# Reading the interface between a minibinder and a cold-shock domain

The target is a CSD (cold-shock domain)-containing protein from Limosilactobacillus: MNKMIGTVKNYDAAKGWGFITIKDEGDVFVHSRGIEKSSRRFMRPGAKVQLVVIPGARSKQAAHVRVIQ

The starting design is an 81-residue minibinder: SIDEKEVKFVLKDALKGFLEQKVKLTAKNIKIALDFAIDEFGEKIGKTFDLEFDPKTFSATVFELDKNGKPIDSVIIDLNQ

This is the structural model for those sequences.
């Protein structure tokens, strides 16, 4: 799977989910279990992330999310 | 049957963090969040749900499905409160 670059749009740490904006892909859902554990505390609006997009139950979602900036 | 108060709490709680942060979500993103929330809730109580979101009224129609995916109950949840 191709790694992509996105920017965190929002992330609710209490709920463990949010959205990542990817150029030409739009907003992609992310759950905390799709975020590498070391990156979870750095998930804030504007954070730059590396990720892949995978199928979810009803829509695509982010996986292997790692904060890079 | 559908417990309307519990479902309303589940759906509103799912949106609470984003609304409190004043993040403007599109209707598409709201539908995605609500689908995740209702699917997670359904798994916990052993039921399957489907959901339609109406951005004009800010409400969700929640359907309980049988094993064949047929709707057997429904409720409309007002998300404005």
């Amino acid at each position: 799977m191709n790694k992509m670059i996105g920017t965190v749009k929002n992330y609710d740490a209490a709920k463990g989910w949010g959205f990542i904006t990817i150029k030409d892909e739009g907003d992609v859902f992310v759950h905390s279990r799709g975020i590498e554990k070391s990156s979870r505390r750095f998930m804030r609006p504007g954070a730059k992330v590396q990720l892949v997009v995978i199928p979810g139950a009803r829509s695509k979602q982010a996986a292997h999310v790692r904060v890079i900036q | 049957s559908i417990d309307e108060k519990e479902v309303k709490f589940v759906l509103k709680d799912a949106l609470k963090g984003f609304l409190e942060q004043k993040v403007k979500l599109t209707a598409k993103n709201i539908k995605i969040a609500l689908d995740f929330a209702i699917d997670e809730f359904g798994e916990k109580i052993g039921k399957t749900f489907d959901l339609e979101f109406d951005p004009k009224t800010f409400s969700a129609t929640v359907f309980e499905l049988d094993k064949n995916g047929k709707p057997i109950d429904s409720v409309i949840i007002d998300l404005n409160q």

The site lies mostly on the target's β-strands, where W17, F19, F29 and H31 form an aromatic surface. Around it sit the target's N10, Y11, D12 and D27, its helical R33, and loops bearing K15 and R58. The binder approaches with helices 1 and 2, the loop between them, and strand 1.

All structures and outcomes here are computational estimates, and none has been measured. Each step makes one substitution in the reference, meaning the best binder design so far.

## 1. T61K

T61, on the binder's strand 2, has no consistent contact with the target. T61K is predicted to leave the binder gripping more tightly, and it becomes the reference. The lysine makes no consistent contact either, and binder D35 loses its salt bridge to target R58, so the contacts do not explain the gain.

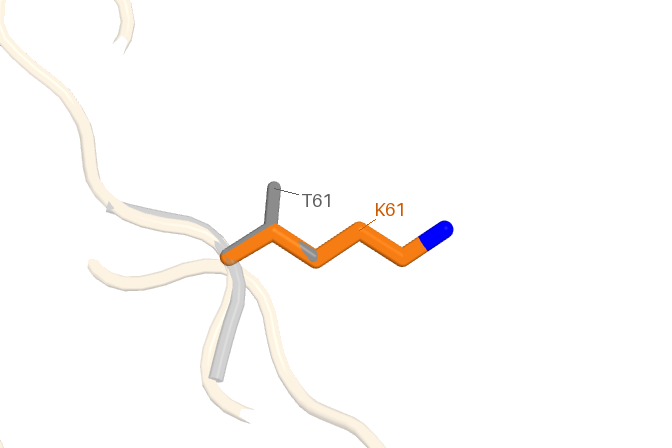
T61K, with the old side chain gray and the new one orange; target residues, blue in these close-ups, are too distant to appear here. The close-ups each come from a single predicted structure, whose polar contacts are dashed; the description keeps to bonds found in a majority of the models.

## 2. N29Q

N29, on binder helix 2, rests against target F19 and hydrogen-bonds to target D27. The modelled interaction suffers with N29Q, and asparagine stays. Glutamine keeps both contacts, and binder D35 even regains its salt bridge to target R58. The cause is not evident, though a longer side chain may cost more to hold in place.

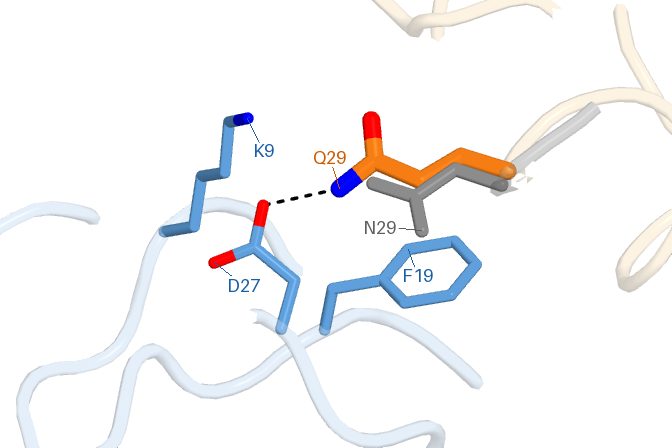
N29Q beside target K9, F19 and D27.

## 3. N29I

The same asparagine, with its contacts to target F19 and D27, now becomes isoleucine. Predicted binding goes down, and the reference stands. I29 touches both residues but cannot make the hydrogen bond, which probably leaves the target's carboxylate facing hydrocarbon without a polar partner.

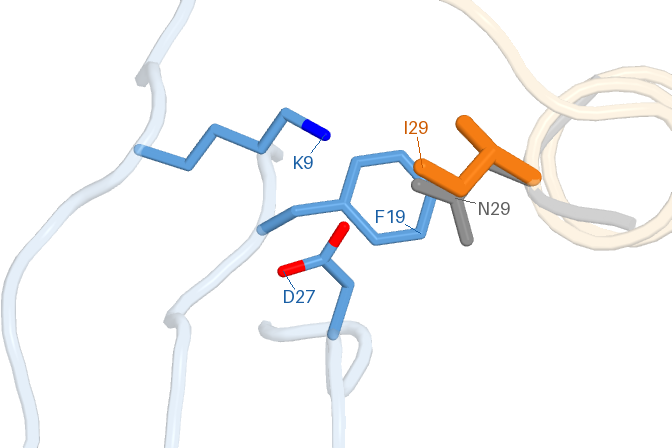
N29I with target K9, F19 and D27.

## 4. D39E

D39, on binder helix 2, lies against target R58 and forms a salt bridge with it. D39E leaves the computed hold looser than the reference's and is dropped. The variant cannot be placed reliably on the target. Since the charge is conserved, the shorter reach of aspartate seems to matter.

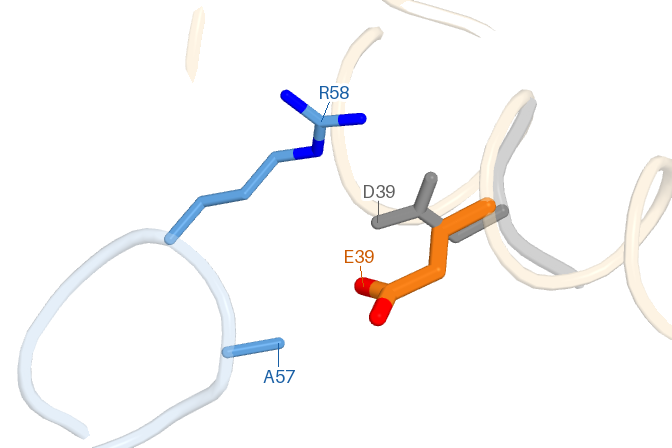
D39E near target A57 and R58.

## 5. F18V

F18, on binder helix 1, nestles against target N10, W17, G18 and F19. With F18V, the reference is expected to remain by far the better binder. No dependable binding arrangement emerges for the variant. A small, branched valine presumably cannot fill the space that the ring occupies.

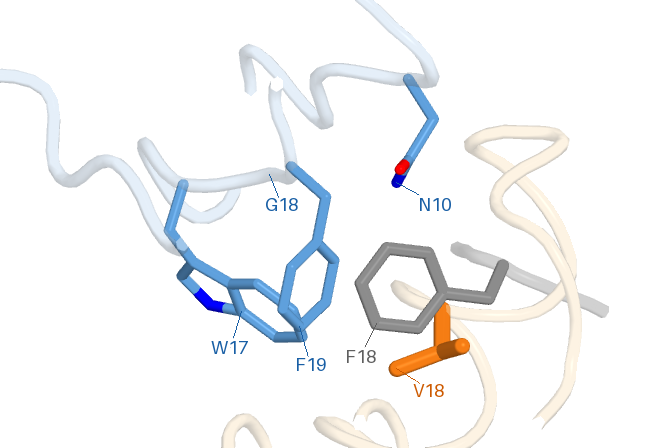
F18V superimposed on the reference pose, with target N10, W17, G18 and F19.

## 6. Q21S

Q21, also on helix 1, only grazes target N10, Y11 and D12. In the Q21S variant, predicted recognition is far poorer, so glutamine stays. The variant's position on the target is uncertain. Such light contacts hardly explain so large a loss, although serine's weaker preference for helices could contribute.

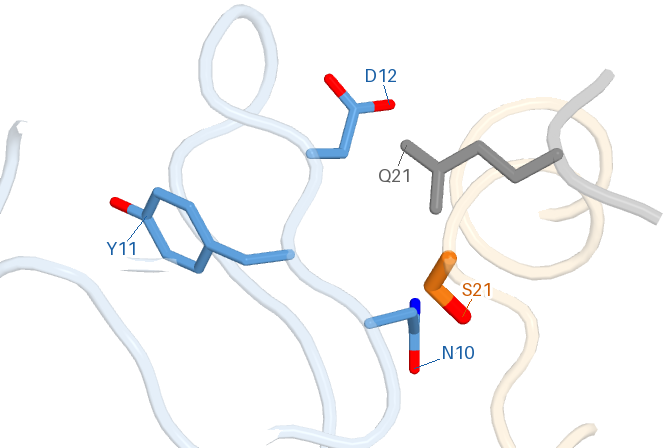
Q21S overlaid on the reference pose, beside target N10, Y11 and D12.

## 7. A33I

A33, on binder helix 2, sets its methyl group against target W17. A33I is predicted to make binding much tighter, and it joins T61K in the reference. Isoleucine keeps the tryptophan contact and also reaches target F19. The likely benefit is that it fills spare room beside the rings and buries more nonpolar surface.

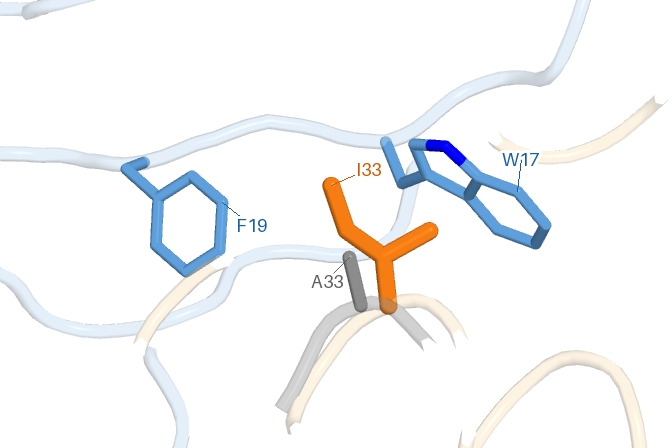
A33I with target W17 and F19.

## 8. N29Y

Binder N29 still touches target F19 and hydrogen-bonds to target D27. The computed interaction suffers badly with N29Y, which is set aside. There is no trustworthy pose to inspect, but tyrosine may simply be too large. Taken with glutamine and isoleucine, it suggests that this position needs a side chain both short and polar.

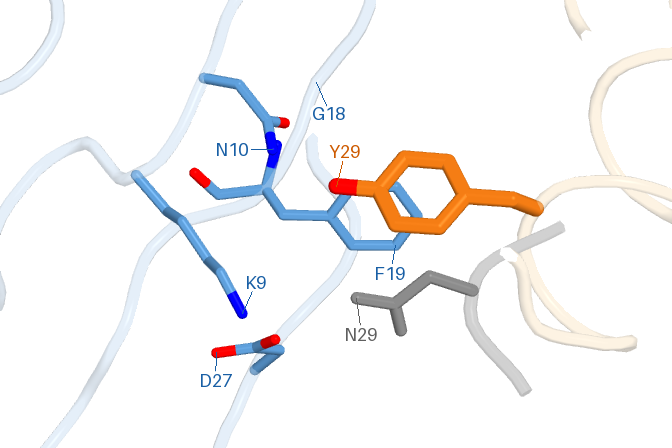
N29Y laid onto the reference pose, with target K9, N10, G18, F19 and D27.

## 9. E40Q

In the current reference, E40 on binder helix 2 forms a salt bridge with target R33. With E40Q, predicted binding falls, and glutamate is retained. The glutamine loses the bridge and merely brushes target W17 and H31. The side chains are similar in size, which points to the missing charge.

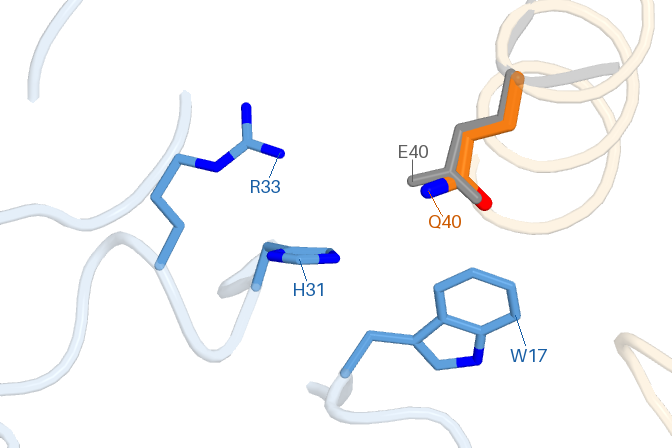
E40Q among target W17, H31 and R33.

## 10. F18M

Binder F18 now lies against target N10, Y11, D12 and W17. F18M leaves the modelled hold far looser, and the reference is unchanged. Methionine only skims target W17, and a restored salt bridge from binder D35 to target R58 does not compensate. A flexible hydrophobic chain appears to be a poor stand-in for a broad, flat ring.

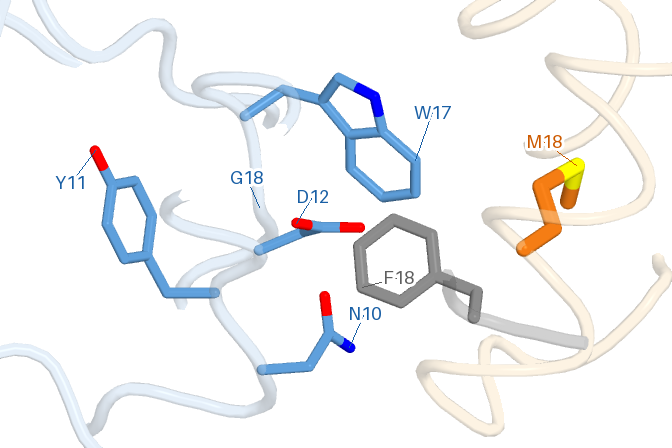
F18M with target N10, Y11, D12, W17 and G18.

## 11. D13A

D13, on binder helix 1, pairs with target K15 in a salt bridge. Against D13A, the reference is expected to stay the better binder. Alanine scarcely reaches the lysine, and although binder F36 picks up a contact with target R33, the lost charge pair probably counts for more.

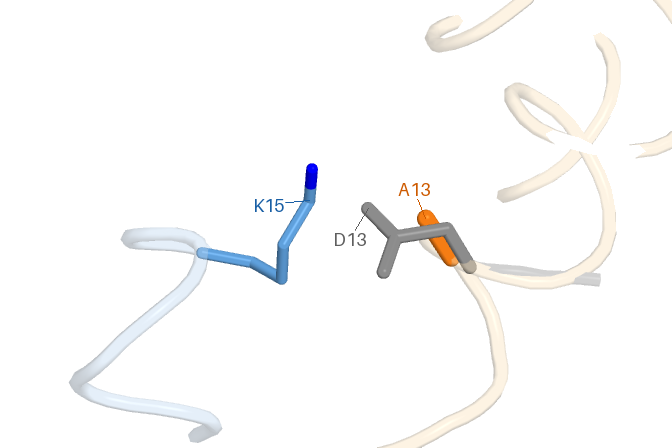
D13A opposite target K15.

## 12. F18Y

F18Y adds a hydroxyl to the binder ring that meets target N10, Y11, D12 and W17. Predicted recognition is much poorer, so phenylalanine stays. Tyrosine still packs against target N10, D12 and W17, though no longer Y11, and it hydrogen-bonds to N10 and the backbone of target W17 and G18. Those bonds may not repay the cost of stripping water from the hydroxyl and fitting it into a snug space.

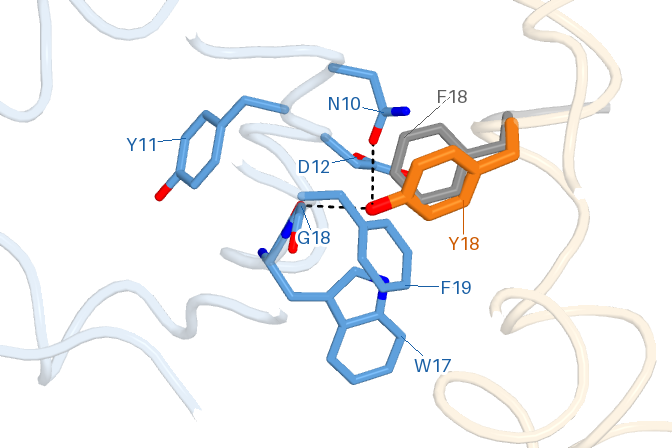
F18Y surrounded by target N10, Y11, D12, W17, G18 and F19.

## 13. Q21K

In this reference, binder Q21 has no persistent contact with the target. Q21K is predicted to tighten binding and is carried forward with T61K and A33I. Lysine finds no persistent partner either, so the interface offers no direct explanation. Lysine and glutamine both suit helices better than serine does, and an effect on helix 1 itself is possible.

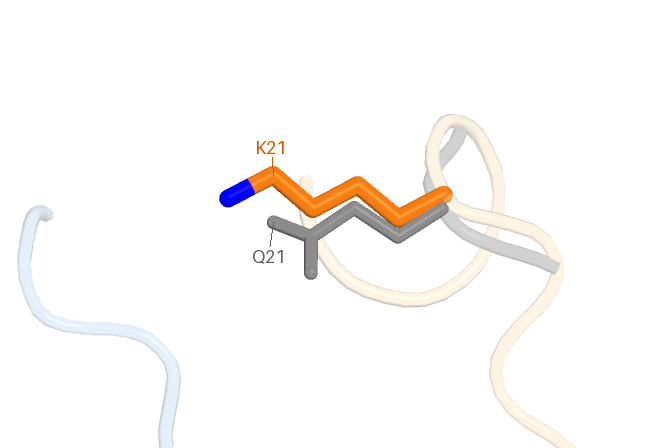
Q21K, with no target residue near enough to be drawn.

## 14. A14E

A14, on binder helix 1, sits against target W17. The modelled interaction suffers heavily with A14E, and alanine is kept. Glutamate touches target K15 and W17, forming a salt bridge with the lysine and hydrogen bonds with the tryptophan. However, binder F18 loses target Y11 and D12, and binder F36 loses target W17. The larger, charged residue seems to gain its polar contacts at the expense of more valuable packing.

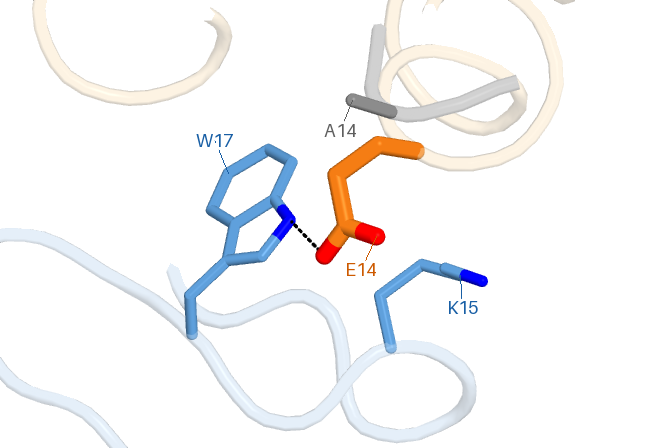
A14E beside target K15 and W17.

## 15. D35W

D35, on binder helix 2, leans on target R58, currently without a salt bridge. With D35W, predicted binding stays about where it is, and the reference keeps aspartate. Tryptophan also lies against the arginine, while binder I32 gains a contact with target S59. The position apparently has room for bulk but draws little benefit from it.

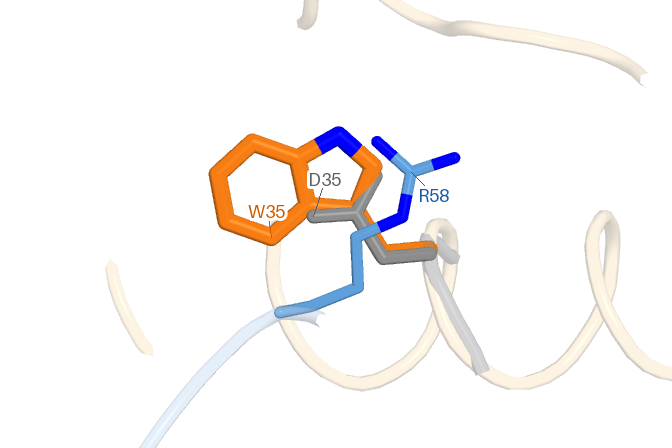
D35W next to target R58.

## 16. F36N

F36, on binder helix 2, spans target W17, F29 and H31. F36N leaves the computed hold looser and is not adopted. Asparagine still meets the tryptophan and phenylalanine but loses the histidine. A small amide probably covers this aromatic surface less well than a ring does.

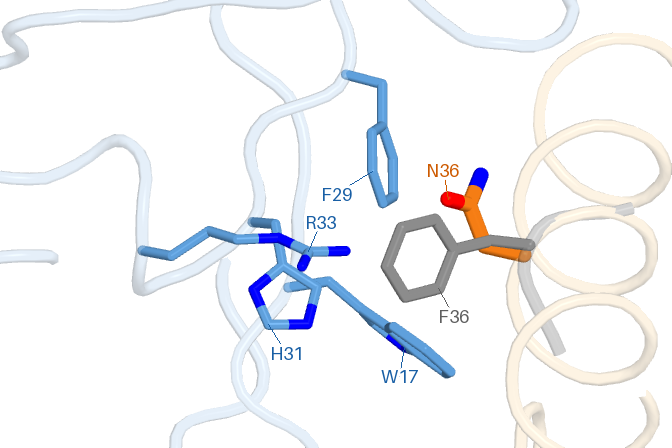
F36N facing target W17, F29, H31 and R33.

## 17. F36I

Isoleucine next replaces the same binder ring over target W17, F29 and H31. The reference is expected to bind far better than F36I, and it stands. Target H31 is again lost; binder F18 also loses target Y11, while binder I32 gains target S59. Hydrophobicity alone seems insufficient. Isoleucine's branching near the backbone may disturb the fit, which could explain why it fares worse than asparagine.

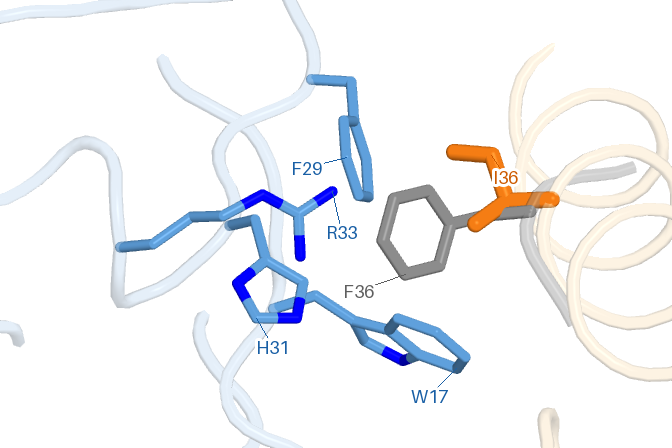
F36I with target W17, F29, H31 and R33.

## 18. G17K

G17, on binder helix 1, makes only glancing contact with target D12. In the G17K variant, predicted recognition is far poorer, and glycine remains. Lysine lies against the aspartate without forming a salt bridge, and neighbouring binder F18 loses target Y11. A long side chain here may keep the helix from settling close to the target.

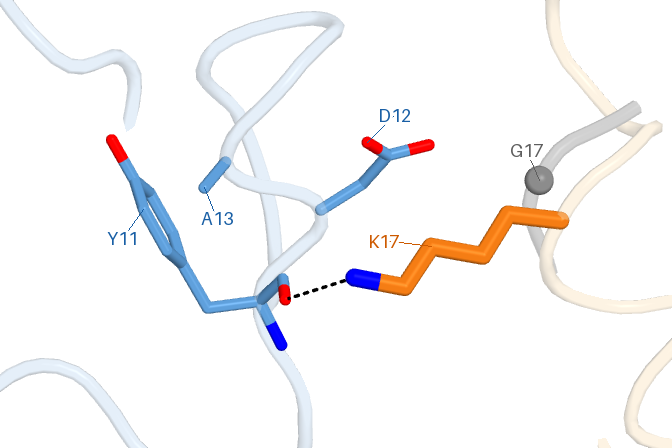
G17K near target Y11, D12 and A13.

## 19. D39L

D39L puts a nonpolar side chain where the binder's aspartate packs and pairs with target R58. It is predicted to leave binding much weaker and is discarded. Leucine just brushes target A57, and the binder shifts on the target. Together with D39E, this suggests that both charge and length help set the binder's position against the arginine.

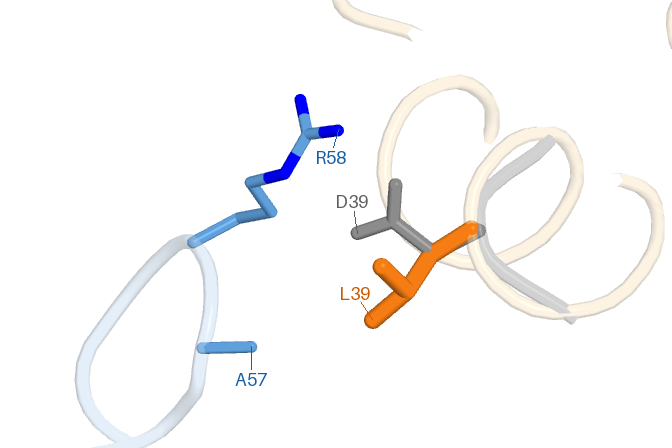
D39L beside target A57 and R58.

## The resulting design

The best design carries Q21K, A33I and T61K and is predicted to bind far better than the starting one, with a confidently modelled interface.

Its sequence is: SIDEKEVKFVLKDALKGFLEKKVKLTAKNIKIILDFAIDEFGEKIGKTFDLEFDPKTFSAKVFELDKNGKPIDSVIIDLNQ

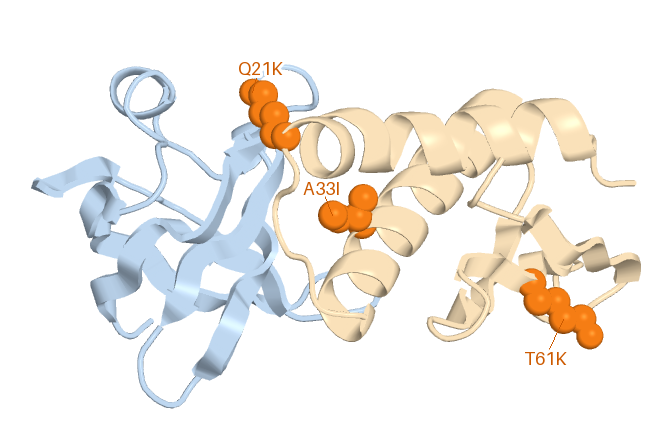
The final complex, with the target pale blue, the binder pale orange, and the side chains introduced by Q21K, A33I and T61K as orange spheres.

## What this target wants from a binder

The predictions favor close nonpolar packing over the target's aromatic surface. On binder helix 2, isoleucine at 33 spans target W17 and F19, and phenylalanine at 36 covers target W17, F29 and H31. Binder I32 adds packing on target F19 and F29, though it is not varied here. On helix 1, the preference is for phenylalanine at 18, with small neighbours at 14 and 17.

Around that core, the predictions favor polar partners of matching length and charge: binder N29 for target D27, binder D13 for target K15, and binder D39 for target R58, which also engages the binder's D50 and F49 backbone. Glutamate is preferred to glutamine at binder position 40, although its bridge to target R33 is not a steady feature of the final model. Lysines at binder positions 21 and 61 help for reasons the contacts do not reveal, and position 35 tolerates tryptophan.

The predictions argue against replacing either interface phenylalanine at binder positions 18 and 36, putting long charged side chains at 14 or 17, placing serine at 21, enlarging 29 or 39, or removing the charge at 13, 39 or 40. Extra hydrogen bonds and salt bridges look like a poor trade wherever they disturb the aromatic packing.